Editing a minibinder against a bacterial STAS domain protein

The target is a bacterial STAS domain-containing protein, possibly one domain of a longer chain. Its binding site combines a helix, neighboring strands and their loops. Every structure and binding change described here is computed, not measured.

Target sequence: MRGQIPILRIGPTLLTTVHIDLRDAVADAFQEDVLEAIEKTGSTGLLIDISGLDTVDSYVARIVAETGRMAKLMGTSTVLVGMRPEVSATLIRMGYAMEGVRTALNVDDGLELLGHVVPKRRGT

Starting binder, a helical protein of 67 residues: SSLLEELDEEDSAAAFRARLLTIALDGGIPSEELDELIDYVDEKAGDRNPRAAEAIEELRRRVAARQ

This is the structural model for those sequences.
């Protein structure tokens, strides 16, 4: 169960891409992996990329929100990225909101929100 | 624009809902559906956050301008 959803480091920020449904033991292991990575790396940011999910139900949304709350207690800011417009509409109809989690269009924008400057070639 | 950017830096439920509406609007959800979604958020918000109320009015103006 541990290590099924990879967590990558980008400077002071952790990136995790959720490409499978978070359920039961996988969800618990994901949260344990994130918290362990924050503790071991001292990362101040967490990006959760859901662009690979066509649908997000209330269970997945709850796991993401809980992970963000746990990270916040450790001093880590969470940004949810890659939300598709139809997923956004679904969450609105569910009446859902995630206190303590910000949103951005993509990883680059999420890094910018966290104060992490992505190196770019000069002149563009 | 700048009001929505200010809300982005908040981690409140109201800011999250305003951001969801913005994603739906920018993603091309039809105007009739957007109006329904805005009404839904407006009703659920409970009227307590003046910055959220301003953001909702701005989003209504943006939807109207698309027509």

Each round edits the reference, the best design so far. Edits are always in the binder, and residues numbered above 67 are always the target's.

1. What does Arg19Gln+Ile23Tyr do? Arg19 hydrogen-bonds to target Thr103, and Ile23 rests against Met83 and Ser88. The pair is predicted to improve binding greatly and becomes the reference. Tyr23 hydrogen-bonds to Thr103 and Ala104 and reaches Leu105, while Gln19 only grazes Thr103. Binder Ser12 takes over from Asp11 in bonding to the Gly100 backbone. Either edit could be behind the gain.

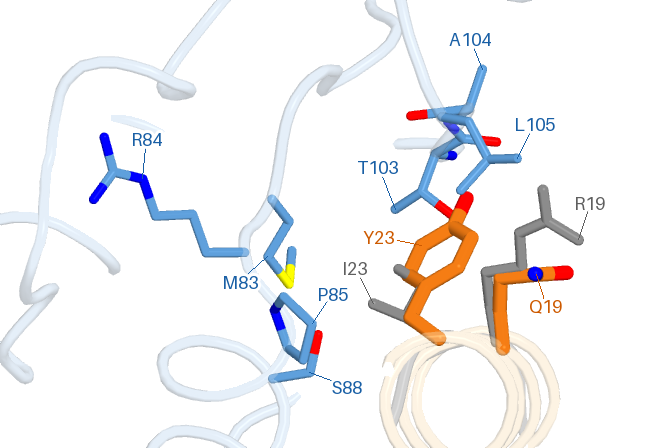
Ile23Tyr and Arg19Gln near target Met83, Ser88 and Thr103, with old side chains gray, new ones orange and target residues blue. In every panel, a dashed line is a polar contact in that particular model; the text follows the consensus of the predictions, so the two can differ.

2. How does Arg17Ala+Leu20Phe+Ala24Gly+Tyr40Ser fare? Arg17 bonds to the target's Gly95 backbone, Leu20 nestles among Met83, Ser88, Leu91 and Ile92, Ala24 skims Pro85, and Tyr40 meets Arg93. Predicted binding is severely impaired, and the binder cannot be placed reliably. Crowding at position 20 and lost contacts elsewhere are both plausible causes.

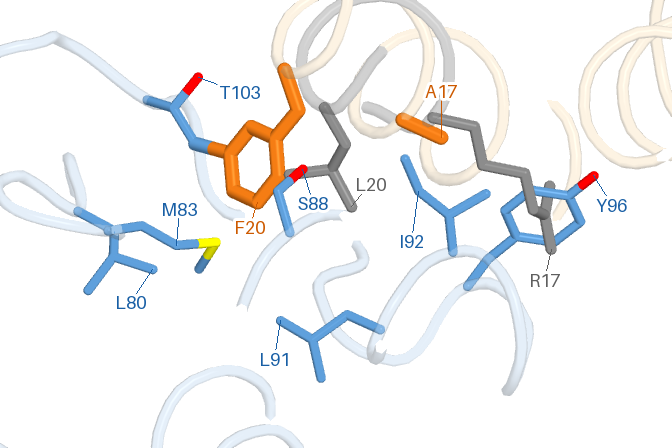
Leu20Phe and Arg17Ala with target Met83, Leu91, Ile92 and Tyr96.

3. What about Leu20Phe+Lys44Leu? Leu20 sits in that largely hydrophobic patch, and Lys44, on the third helix, brushes target Gly95. The edits are predicted to impair binding sharply, leaving no dependable model of the complex. Since Lys44 contributes little contact, the bulky phenylalanine is the likelier cause.

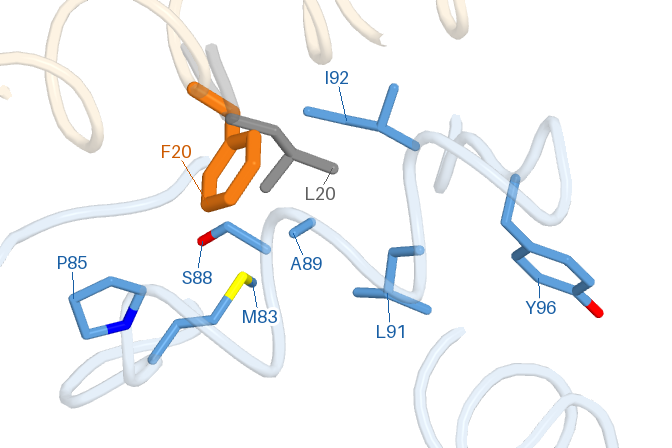
Leu20Phe, overlaid on the earlier pose, among target Met83, Ser88, Leu91 and Ile92.

4. What comes of Asp8Glu+Tyr23Ile? Asp8, on the first helix, just reaches target Arg102, and Tyr23 bonds to Thr103 and Ala104. Binding is predicted to improve, making this the reference. The longer Glu8 lies against Arg102, the restored Ile23 touches Met83, Ser88 and Thr103, and binder Phe16 gains Leu80 and Val101. Tyrosine's hydrogen bonds appear dispensable, perhaps offset by closer packing.

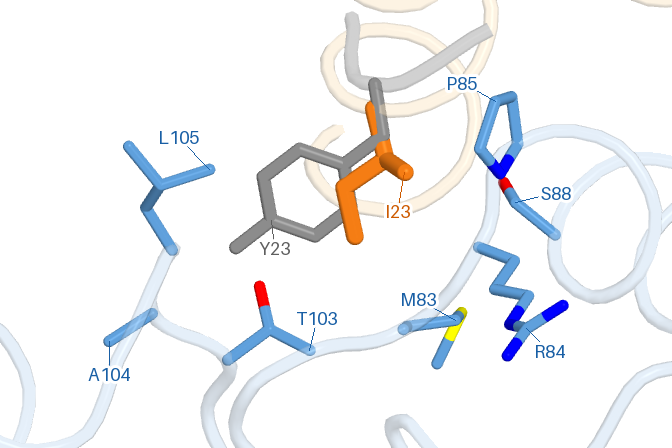
Tyr23Ile beside target Met83, Ser88, Thr103 and Ala104.

5. Where does Glu8Leu+Leu37Tyr lead? Glu8 contacts target Arg102, while Leu37, on the third helix, covers Ala89, Ile92 and Arg93. This pair is predicted to impair binding heavily. No trustworthy arrangement emerges, though tyrosine may be too large to fit between the helices.

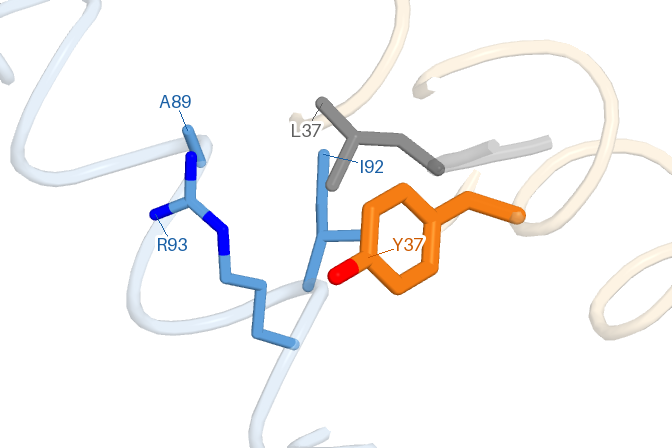
Leu37Tyr facing target Ala89, Ile92 and Arg93.

6. And Glu8Gln+Leu37Gly? The same contacts with Arg102 and the target helix are in play. A large impairment of binding is predicted. Gln8 still meets Arg102, but Gly37 hardly reaches Ile92, and binder Val41 loses it too. Glycine probably leaves a gap and loosens the helix, although the lost charge at position 8 may contribute.

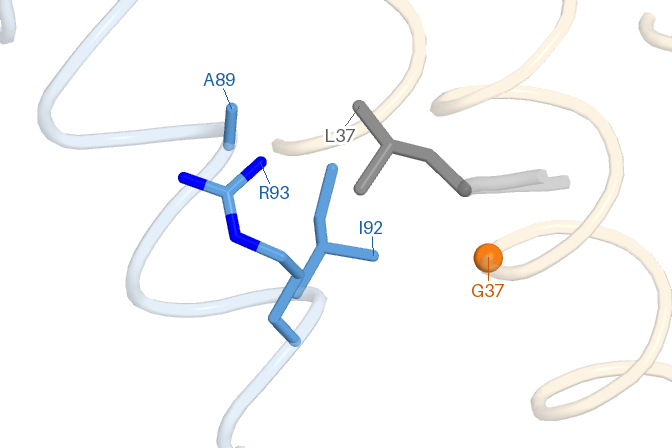
Leu37Gly opposite target Ala89, Ile92 and Arg93.

7. What happens with Arg17Gln+Gln19Tyr? Arg17 bonds to target Gly95 and leans on Ala97, while Gln19 bonds to Thr103. The change is predicted to impair binding strongly. Gln17 and Tyr19 find backbone partners in Tyr96 and Ala104, but binder Ser12 loses Glu99 and Gly100, and Phe16 loses Leu80. The new bonds may come at the expense of the surrounding fit.

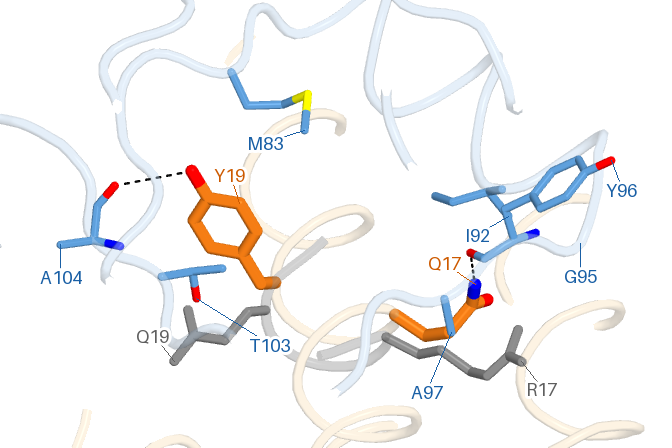
Gln19Tyr and Arg17Gln with target Gly95, Tyr96, Thr103 and Ala104.

8. How does the design respond to Ala18Tyr+Glu58Gln? Neither residue, on the second and fourth helices respectively, has a lasting target contact. Predicted binding is essentially unchanged, and the reference stays. The replacements also remain off the interface, which probably explains this, although binder Glu8 gains a salt bridge to Arg102.

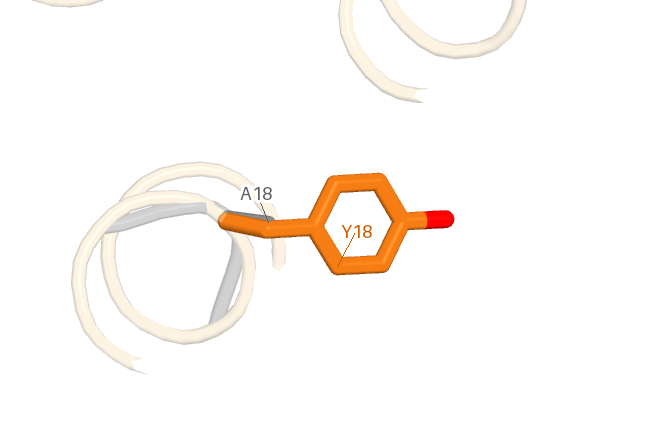
Ala18Tyr, with no target residue near enough to draw.

9. What follows from Glu9Ala+Tyr40Met+Lys44Gln+Asp47Lys? Tyr40 now only grazes target Ile92 and Arg93, Lys44 brushes Gly95, and the other two make no consistent contact. The set is predicted to improve binding and is carried forward. Flexible Met40 settles against Ile92 and Arg93, and Gln44 hydrogen-bonds to the Ile92 backbone. These are the likeliest contributors, though neither is tested alone.

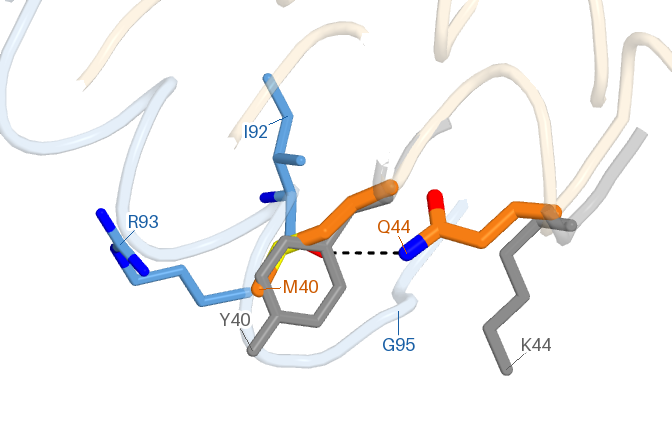
Tyr40Met and Lys44Gln beside target Ile92, Arg93 and Gly95.

10. What is the effect of Gly27Tyr+Ile29Arg? Gly27, late in the second helix, skims target Pro85, and loop residue Ile29 rests on it. The prediction is impaired binding. Tyr27 now contacts Pro85, but Arg29 makes only glancing contacts and no salt bridge to nearby Glu86. The proline ring may prefer a nonpolar neighbor at position 29.

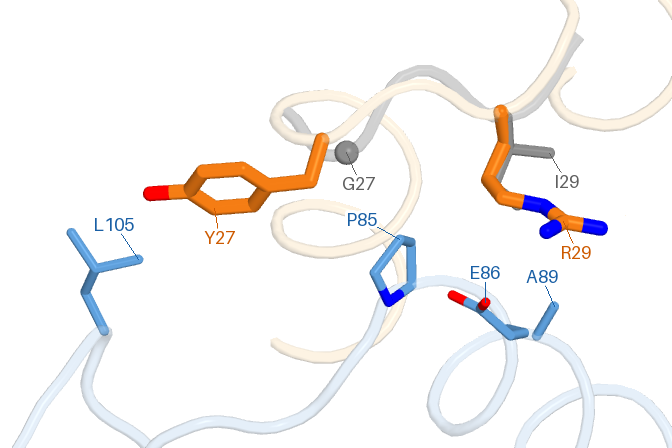
Ile29Arg and Gly27Tyr around target Pro85, Glu86 and Ala89.

11. How about Glu8Ser+Glu33Gln? Glu8 lies against target Arg102, and Glu33 forms a salt bridge with Arg93. Together they are predicted to impair binding. Both replacements scarcely reach their arginines, and binder Asp11 takes Ser12's place at Gly100. Removing acidic groups beside positive side chains plausibly weakens the attraction.

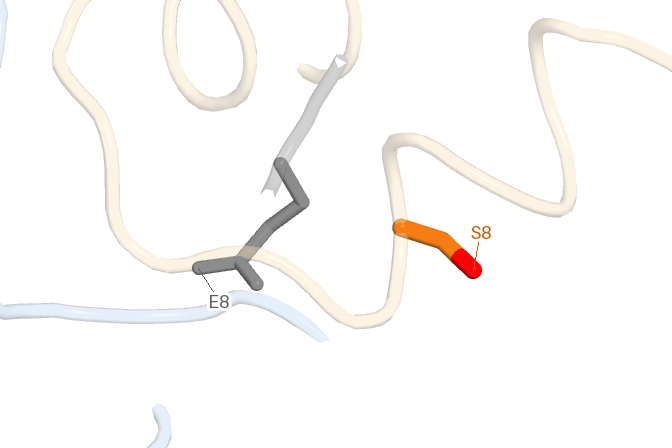
Glu8Ser, with the old binder overlaid on the new pose and no target residue near enough to draw.

12. What does Leu20Phe+Leu37Val bring? Both leucines press on the target helix, sharing Ile92. Binding is predicted to be badly impaired, and the binder's position becomes uncertain. Phenylalanine may overfill one spot while the shorter valine underfills the other.

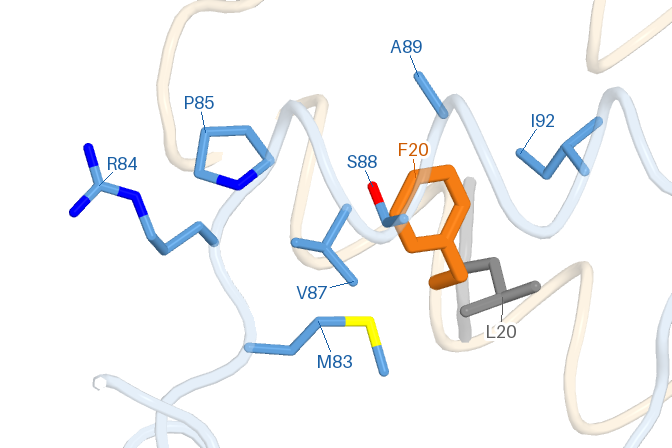
Leu20Phe, overlaid on the earlier pose, near target Met83, Ser88 and Ile92.

13. How does Phe16Trp+Arg17Gln turn out? Phe16 sits among target Leu80, Ala97, Met98, Val101 and Thr103, and Arg17 bonds to Gly95. This variant is predicted to impair binding. Trp16 adds Met83 and a bond to the Tyr96 backbone, but Gln17 disengages, and binder Met40, Val41 and Gln44 all lose Ile92. Local gains seem to be outweighed by losses across the interface.

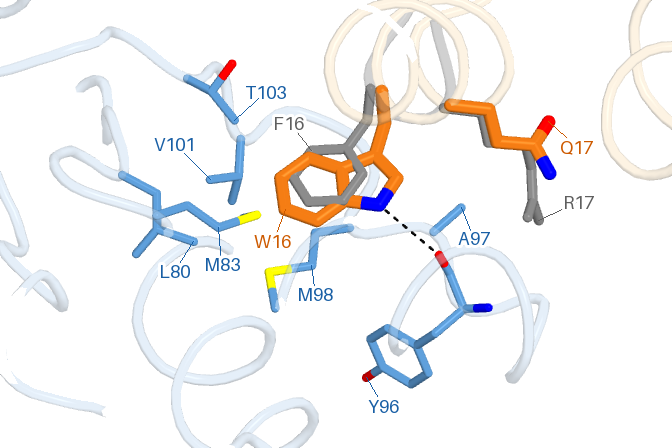
Phe16Trp and Arg17Gln among target Leu80, Tyr96, Met98 and Val101.

14. What of Gln19Ala+Leu20Lys? Gln19 hydrogen-bonds to target Thr103, and Leu20 occupies the patch around Leu91. The edits are predicted to impair binding drastically, with no convincing docked structure. Burying lysine's charge among nonpolar groups is probably costly, and alanine cannot keep the side-chain hydrogen bond.

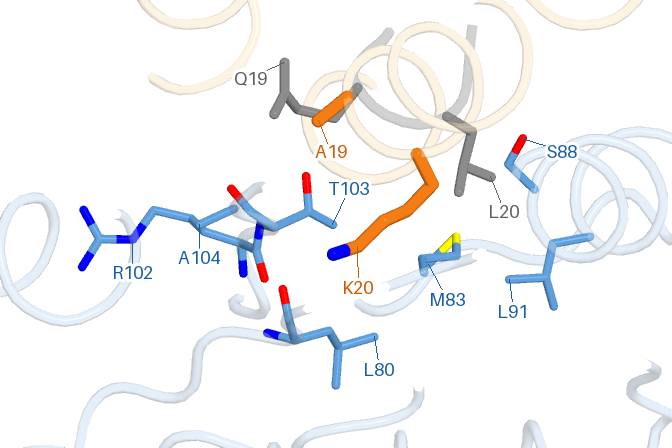
Leu20Lys and Gln19Ala, overlaid on the earlier pose, with target Met83, Leu91 and Thr103.

15. Where does Arg17Lys+Leu34Met leave the design? Arg17 engages target Gly95 and Ala97, while Leu34 has no regular partner on the target. Predicted binding holds about level, so the reference is kept. Lys17 reproduces arginine's contacts and Met34 stays clear, suggesting that either long, positive side chain serves at position 17.

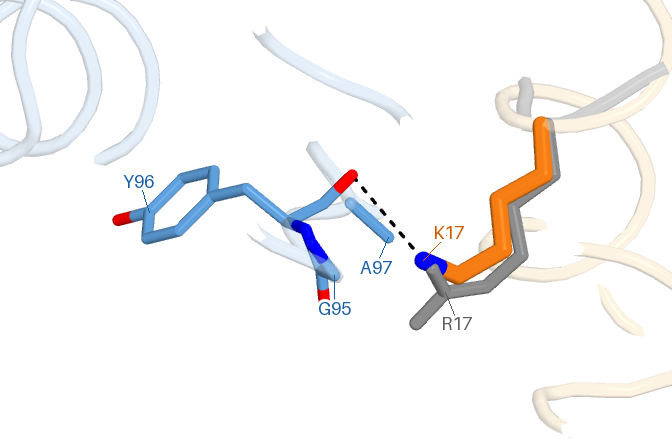
Arg17Lys alongside target Gly95, Tyr96 and Ala97.

16. What results from Ile23Met+Gly27Trp+Ile29Lys+Leu37Asn? Ile23 touches target Met83, Ser88 and Thr103, Gly27 and Ile29 border Pro85, and Leu37 covers the target helix. A severe impairment of binding is predicted. The modelled complex is too uncertain to show why, but polar replacements at 29 and 37 are reasonable suspects.

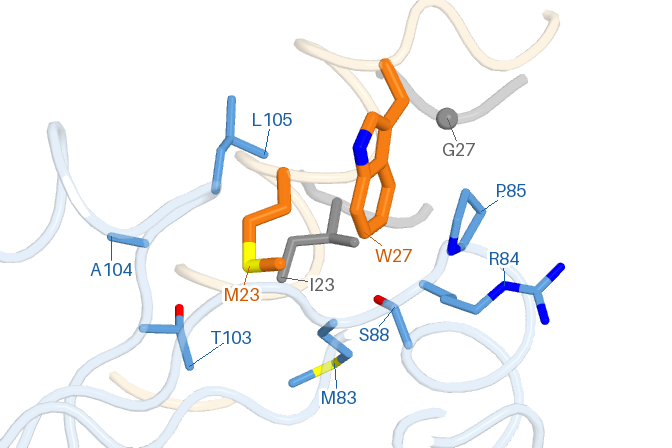
Ile23Met and Gly27Trp near target Met83, Pro85, Ser88 and Leu105.

17. How does Phe16Tyr+Leu20Phe+Ile23Tyr+Glu36Asn compare? The first three residues form a nonpolar stripe facing target Met98, Leu91 and Met83, and Glu36 forms a salt bridge with Arg93. The combination is predicted to impair binding greatly. No clear binding mode remains, possibly because the enlarged stripe no longer fits.

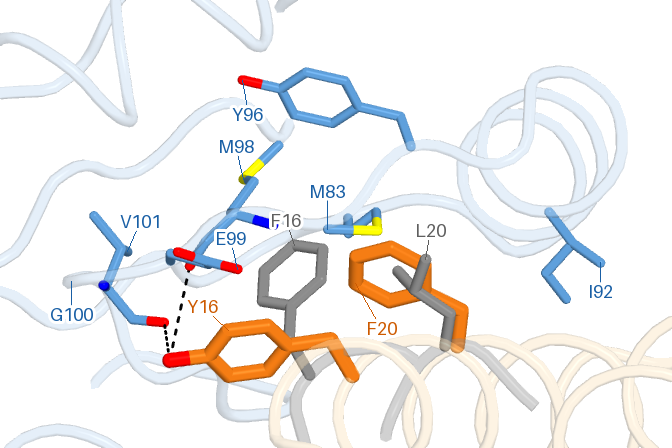
Phe16Tyr and Leu20Phe with target Met83, Ile92, Met98 and Val101.

18. What does Phe16Met+Leu20Ile do? Phe16 lies against target Leu80, Met98 and Val101, and Leu20 against Met83, Leu91 and Ile92. These edits are predicted to impair binding steeply, and the binder finds no reliable placement. Both replacements are hydrophobic, so shape probably matters at one or both positions.

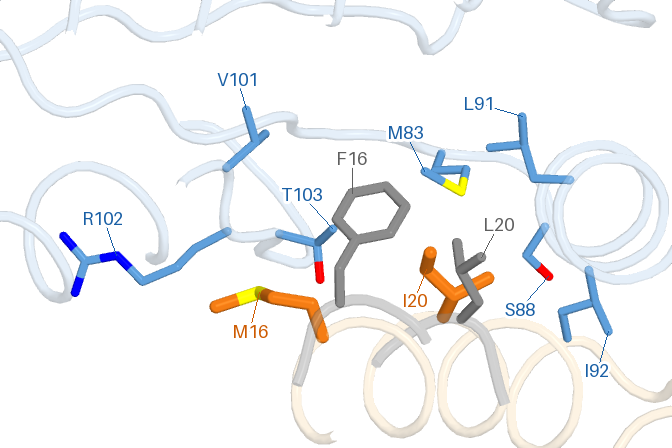
Phe16Met and Leu20Ile, overlaid on the earlier pose, near target Met83, Leu91, Ile92 and Val101.

The best design is the reference from round 9. It carries Asp8Glu+Glu9Ala+Arg19Gln+Tyr40Met+Lys44Gln+Asp47Lys and is predicted to bind far better than the start, with a confidently modelled interface.

Final sequence: SSLLEELEAEDSAAAFRAQLLTIALDGGIPSEELDELIDMVDEQAGKRNPRAAEAIEELRRRVAARQ

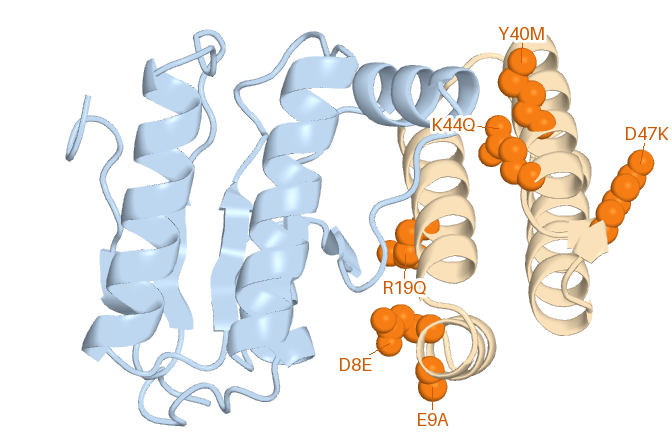
The final complex, with the target pale blue, the binder pale orange and side chains that differ from the start as orange spheres.

The predictions favor a closely fitted hydrophobic center on the binder: Phe16 against target Leu80, Met98 and Val101, Leu20 and Ile23 against Met83 and Ser88, and Ile29 on Pro85. Leu20 also joins Leu21, Leu37, Met40 and Val41 around target Ile92.

At the rim, they favor glutamates at binder positions 8, 33 and 36 facing target Arg102 and Arg93, along with hydrogen-bond donors: Ser12 for Gly100, arginine or lysine at 17 for Gly95, Gln19 for Thr103 and Gln44 for Ile92.

Because edits always come in groups, these individual preferences are inferences. The clearest warning is against replacing Leu20 or Leu37, since every variant that does so has far weaker predicted binding. The predictions also discourage swapping Phe16, putting a shorter neutral residue at 17, or placing a positive charge at 29.